Varying a nanobody against protein yffB

A phenylalanine on a strand of yffB, a protein from Pseudomonadota, lay at the heart of the site studied here. With a valine and an isoleucine from a nearby helix, it formed a hydrophobic patch bordered by polar and charged groups. Every structure and binding effect described below was computed rather than measured.

Target sequence: MTQIFGIKNCDTIKKAKKWLDENQVEYTFHDYRVDGLDRNWLEKTESQLGWEKLLNQRGTTFRQLSDEQKHNLDRESAIELMLSAPAMIKRPVLIHNEQYFLGFKPADYEVIFNS

Starting nanobody: EVQLVESGGRLVRTGGSLRLSCAASGRTFSVKFMGWFRQAPGKEREVVAAILLSSGNAWHADFVKGRFTISRDNAKNTVYLQMNSLKPEDTAVYYCAADRGGSLTPEYDYWGQGTQVTVSS

This is the structural model for those sequences.
């Protein structure tokens, strides 16, 4: 079973969907803004991937945070930030056969899906 | 915490073969990818090969395809790099790395200390 998570209008999500379609992989897409973002789901995802990789610290949303918010980063504060602003979650999150993966590169997906 | 220990690096002749080993210990249940990277003096670290531990599916960089093979032994928490047809340009420190989230980039979570491979002409 294959699920991808993110925000529908993101270029990286569009590229991941295209790759999955072209490689005949059946998947579901979960859009945080349309389908919601559950705290328990995010906490589980963080435990699998690590908040430091999961939090998008290079994007505009993160850069607009106060210096205090940036200096006080830890697991709990990162989860709160991602819940309040799903755009700060790196995307896609891929869950394939109960394993968690982050980001999209064709070579990564080739390893994950093909032998 | 995951600890990685490489072994097997040594001096070999051009055309020779060598097998590197990397033993993982600690919280290895969370590791999804392991890989081999190399860094020659004055150059940037580059990915050589990676393996998804759950399936054994592997990726090899073009500059080593047909010559190097990554493999795994999950019972021993160990990955290997079989290096055949070695060339002087393969001379580098080879690093084992492990990652929870799956990427072929050099941003892996855990790194070994490296093992020197030297290929003489």

Residues are numbered sequentially along each chain, not by an antibody convention. In the starting model, the binder's CDR1 and CDR2 loops covered that patch (target F101, V111 and I112), while CDR3 reached target residues including K53, L102, K105 and D108. Each round made one change to the working design, meaning the best nanobody so far, and was judged against it.

Round 1 changed S to G at position 54 in CDR2, where the serine had hydrogen bonded to target Q99. This was predicted to weaken binding. The variant could not be placed reliably on the target, but glycine has no hydroxyl, so loss of that bond was a likely cause.

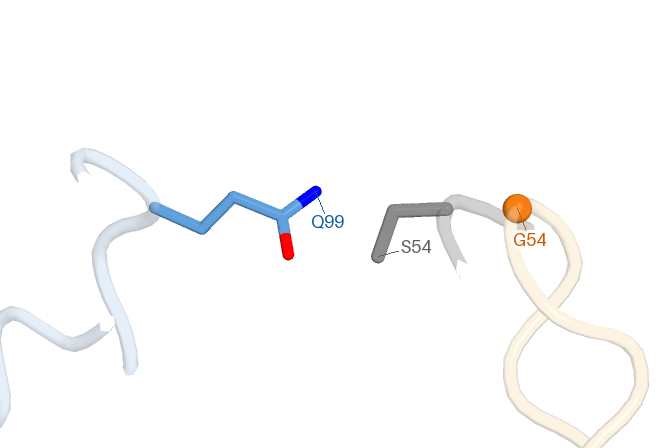
S to G at position 54 beside target Q99, with the old side chain in gray, the new in orange and target residues in blue. Only one of the repeated predictions is pictured each time, with dashes for its possible hydrogen bonds; only those that persist from model to model count as bonds in the text.

Round 2 changed N to K at position 57. This CDR2 asparagine had hydrogen bonded to the backbone of target V111 and N114 and rested against V111 and S115. Predicted binding weakened, and no dependable arrangement emerged. A long, charged lysine probably could not reproduce the bonds of a short amide.

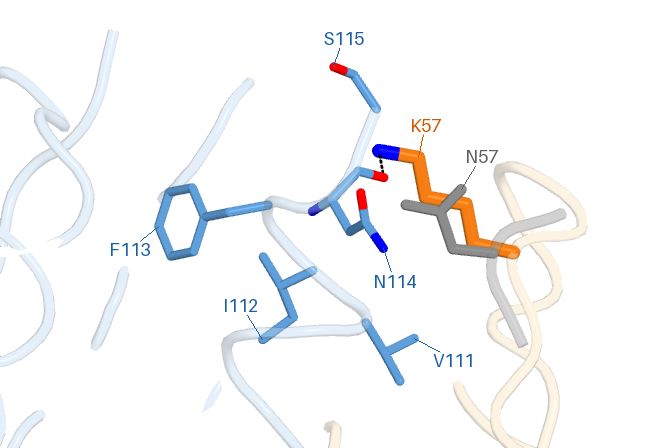
N to K at position 57, with target V111 through S115.

In round 3, the change was L to I at position 52, a CDR2 residue lying against target F101, V111 and I112. It was predicted to weaken binding, and the new contacts were uncertain. Isoleucine is similarly hydrophobic but branches closer to the backbone, which suggested that shape mattered on this patch.

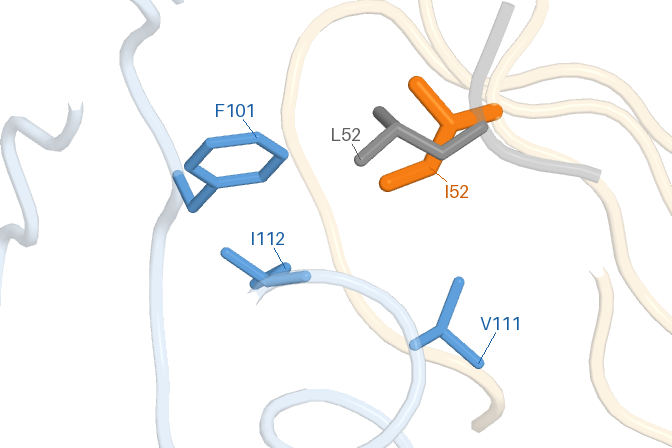
L to I at position 52, with target F101, V111 and I112.

Round 4 changed G to N at position 101 in CDR3, whose backbone had hydrogen bonded to that of target L102. The prediction was weaker binding, with no trustworthy model of the complex. Two backbones must approach closely to pair, and an added side chain may have crowded them or altered the loop.

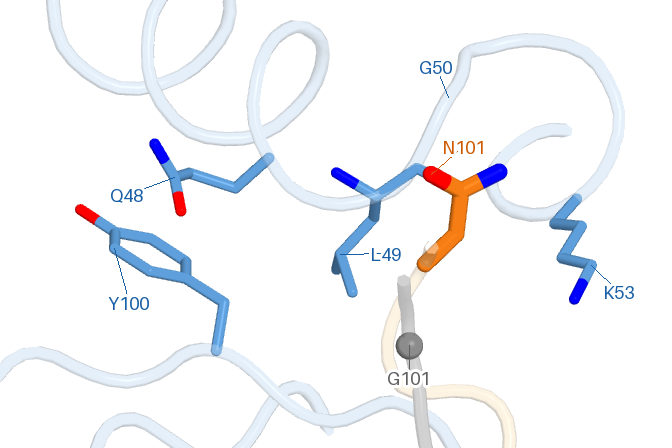
G to N at position 101, with target Q48, L49, G50, K53 and Y100.

Round 5 tried N to V at position 57, replacing the amide bonded to the backbone of target V111 and N114. Binding was predicted to weaken, and the variant's placement was unresolved. Valine's side chain cannot form hydrogen bonds, and any hydrophobic contact apparently failed to compensate.

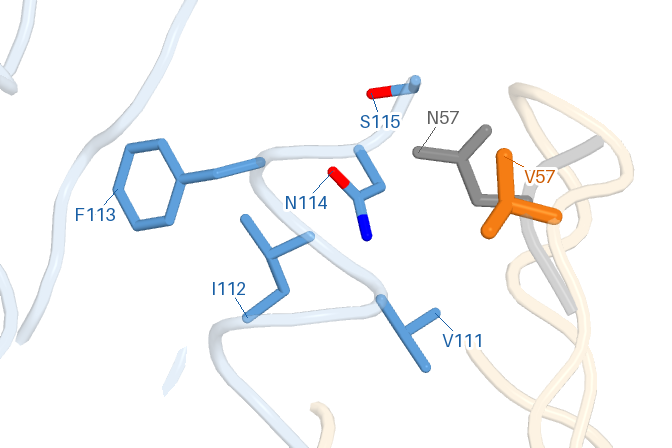
N to V at position 57, with target V111 through S115.

Round 6 changed L to W at position 53, a CDR2 residue with no consistent target contact. Predicted binding stayed about the same. Tryptophan found no lasting partner either, so its bulk probably lay outside the interface. The change was not kept.

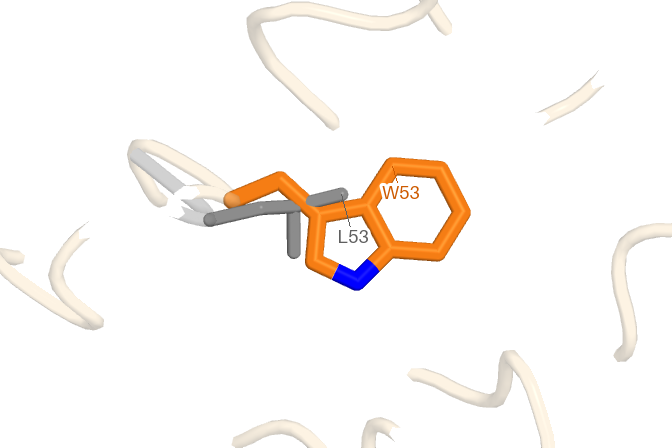
L to W at position 53, with no target residue close enough to be drawn.

Round 7 changed T to Q at position 105 in CDR3, where threonine had leaned on target K105. This left predicted binding essentially unchanged. Glutamine held the same contact, suggesting that another polar residue could serve here. Elsewhere, binder W59 gained a contact with target A107, while binder K32 lost one with target Q99. The working design kept its threonine.

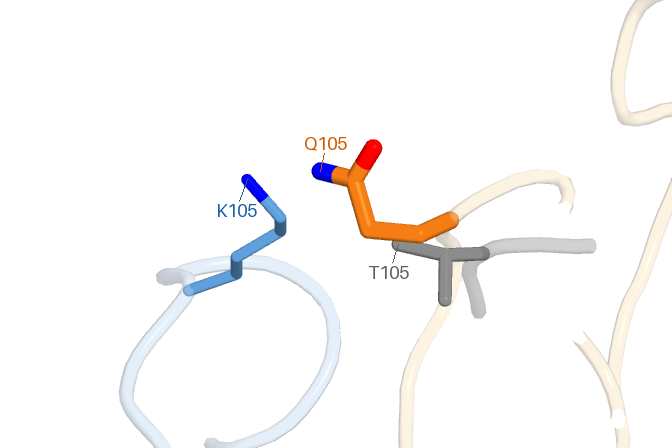
T to Q at position 105, with target K105.

In round 8 came N to Q at position 57, the residue bonded to the backbone near the target's C terminus. The change was predicted to weaken binding and gave no reliable structure. Glutamine keeps the amide but adds a methylene, which probably put the bonding groups out of position.

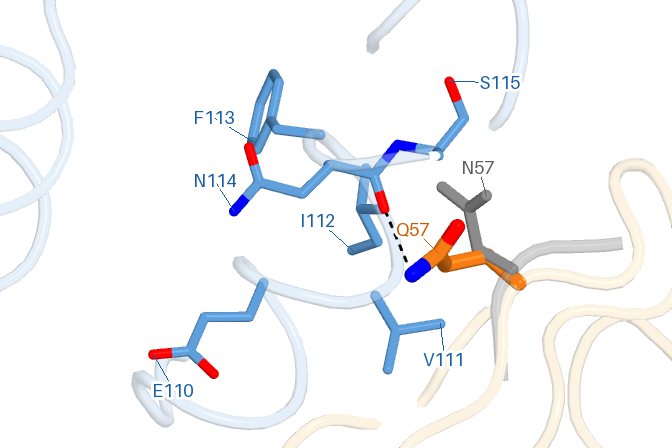
N to Q at position 57, with target E110 through S115.

Round 9 changed N to R at position 57, again replacing the partner of target V111 and N114. Weaker binding was predicted, with the contacts left unclear. Arginine is rich in hydrogen bond donors, but its length and geometry presumably did not suit those backbone groups. The starting nanobody remained the working design.

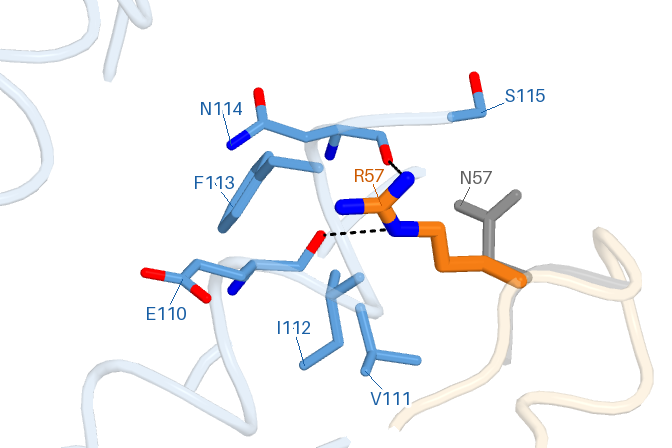
N to R at position 57, with target E110 through S115.

Round 10 changed K to S at position 32 in CDR1, where lysine had lain against target Q99 and F101. This was predicted to strengthen binding, and S32 entered the working design. Serine only grazed those residues, so added contact did not explain the gain. Possibly a long, charged side chain had been costly to confine beside the aromatic ring.

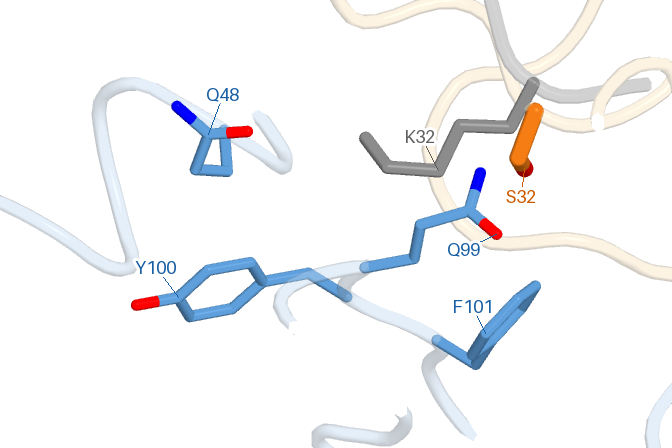
K to S at position 32, with target Q48, Q99, Y100 and F101.

Round 11 changed S to R at position 32, replacing that light touch on target Q99 and F101. Predicted binding weakened, so serine stayed. Arginine hydrogen bonded to target Q48 and pressed against F101, yet it probably restored the burden of size and charge. A new contact can cost more than it returns.

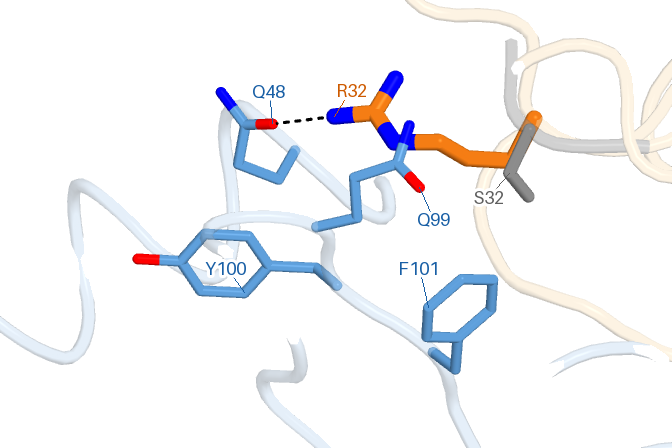
S to R at position 32, with target Q48, Q99, Y100 and F101.

Round 12 changed F to L at position 33, a CDR1 residue seated on target F101, V111 and I112. Binding was predicted to weaken greatly, and the complex could not be modelled with confidence. Leucine likely lacked the broad, flat surface needed to cover the patch and meet the target's ring.

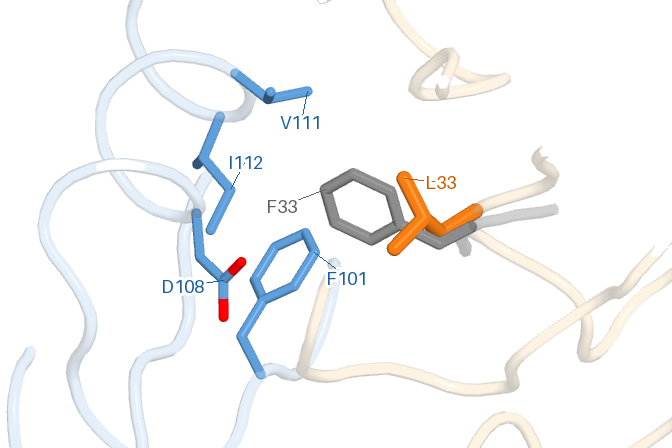
F to L at position 33, with target F101, D108, V111 and I112.

In round 13, T to V at position 105 altered the residue lying against target K105. The prediction was much weaker binding, without a dependable structure. Valine resembles threonine in shape but has a methyl in place of the hydroxyl. Since glutamine had been tolerated, albeit in the earlier working design, polarity seemed more important here than shape.

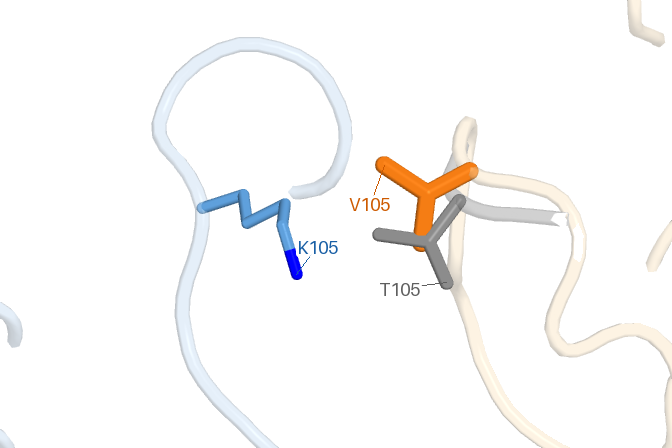
T to V at position 105, with target K105.

Round 14 changed N to L at position 57, which still touched target V111 and bonded to the backbone of V111 and N114. This was predicted to weaken binding sharply, leaving the fit uncertain. Leucine is roughly asparagine's size but nonpolar. Together with the other replacements, it suggested that this position needed both a short reach and hydrogen bonding groups.

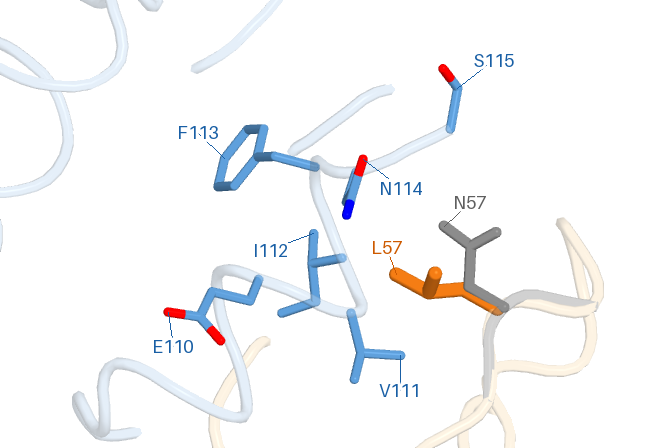
N to L at position 57, laid onto the earlier design's pose, with target E110 through S115.

Round 15 changed E to K at position 107 in CDR3. The glutamate had formed a salt bridge with target R58 in the starting model, but in the working design it only brushed target K53. Predicted binding weakened greatly, and no reliable placement was found. So faint a contact hardly explained this, though reversing the charge near the target's basic residues may have caused repulsion.

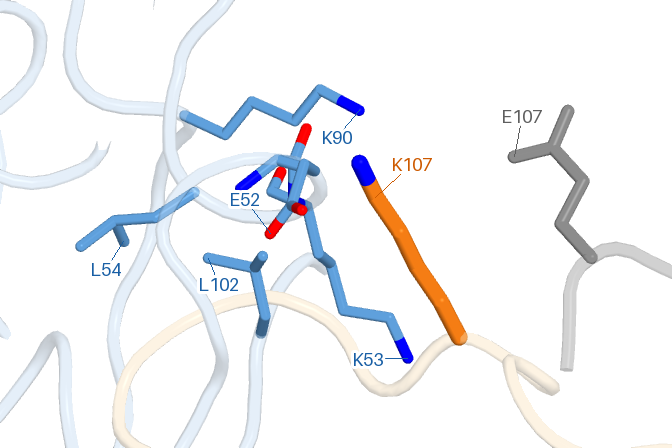
E to K at position 107, laid onto the earlier design's pose, with target E52, K53, L54, K90 and L102.

Round 16 changed L to G at position 104 in CDR3. The leucine had rested on target A107, with its backbone hydrogen bonded to target D108. Far weaker binding was predicted, and the new contacts could not be established. Glycine probably both removed hydrophobic contact and loosened the loop.

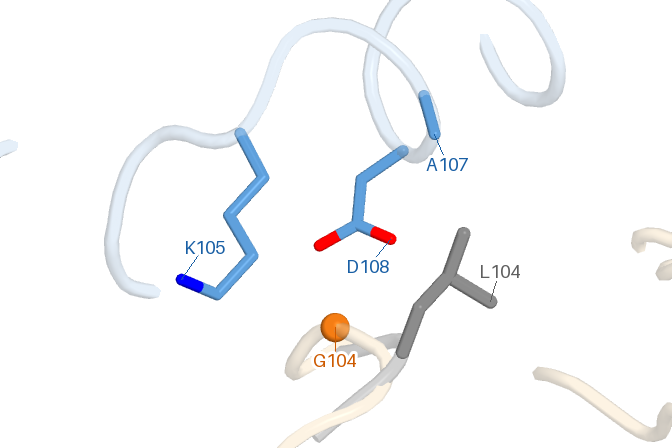
L to G at position 104, with target K105, A107 and D108.

Round 17 changed S to N at position 30 in CDR1, where serine had scarcely reached target Q48. Binding was predicted to strengthen, and N30 joined S32 in the working design. Asparagine lay against Q48 and hydrogen bonded to the backbone of target S47 and Q48. Its extra reach likely brought the amide to backbone groups near the end of that helix.

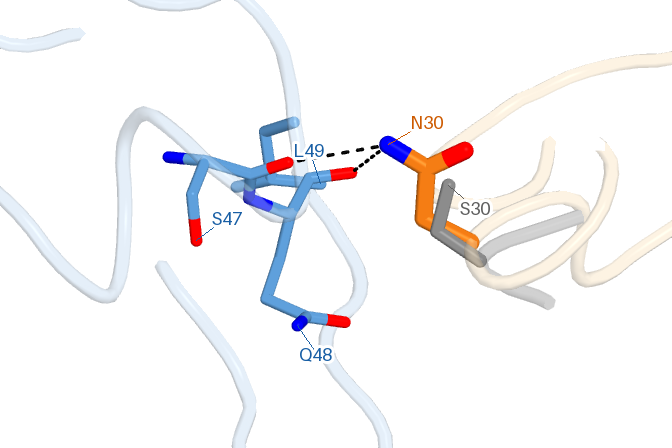
S to N at position 30, with target S47, Q48 and L49.

Round 18 changed P to E at position 106, a CDR3 residue without a persistent target contact. The change was predicted to strengthen binding and was kept. Glutamate lay along target K105 and formed a salt bridge with it. Binder S103 gained a hydrogen bond to target D108, and target V111 exchanged contacts with binder F33 and W59 for ones with L52 and L104, the latter leaving target A107. The charge pair was a plausible cause, although removing proline may also have let the loop settle differently.

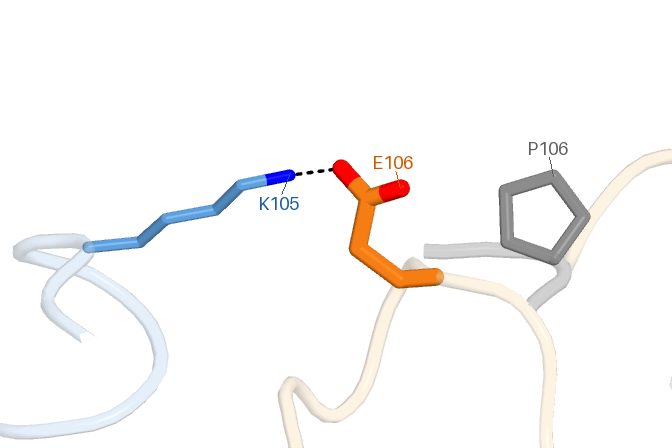
P to E at position 106, with target K105.

The best design overall combined K to S at position 32, S to N at position 30 and P to E at position 106. It was predicted to bind far more strongly than the start, and its interface was modelled with confidence.

Final nanobody: EVQLVESGGRLVRTGGSLRLSCAASGRTFNVSFMGWFRQAPGKEREVVAAILLSSGNAWHADFVKGRFTISRDNAKNTVYLQMNSLKPEDTAVYYCAADRGGSLTEEYDYWGQGTQVTVSS

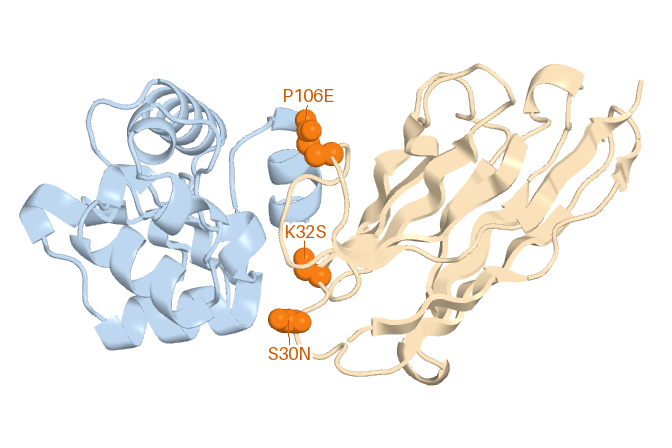
The whole final complex, with the target in pale blue, the binder in pale orange and the side chains that differ from the start as orange spheres.

Taken together, the predictions favored a binder that covered target F101, V111 and I112 with an aromatic F33 and a well-fitted L52, beside a small residue at position 32. Around that core they favored short polar side chains: binder N30 and N57 for the target's backbone, and S54 for target Q99. In CDR3, they favored G101 against the backbone of target L102, a leucine at 104, a polar residue at 105 and acidic residues at 106 and 107. Binder D99 and D109 also paired with target K53, though neither was varied.

The predictions argued against long, basic side chains at binder position 32, a positive charge at 107, glycine at 54 or 104, added bulk at 101 and every replacement tried for N57. Even seemingly conservative substitutes, namely leucine at 33, isoleucine at 52 and valine at 105, were predicted to weaken binding.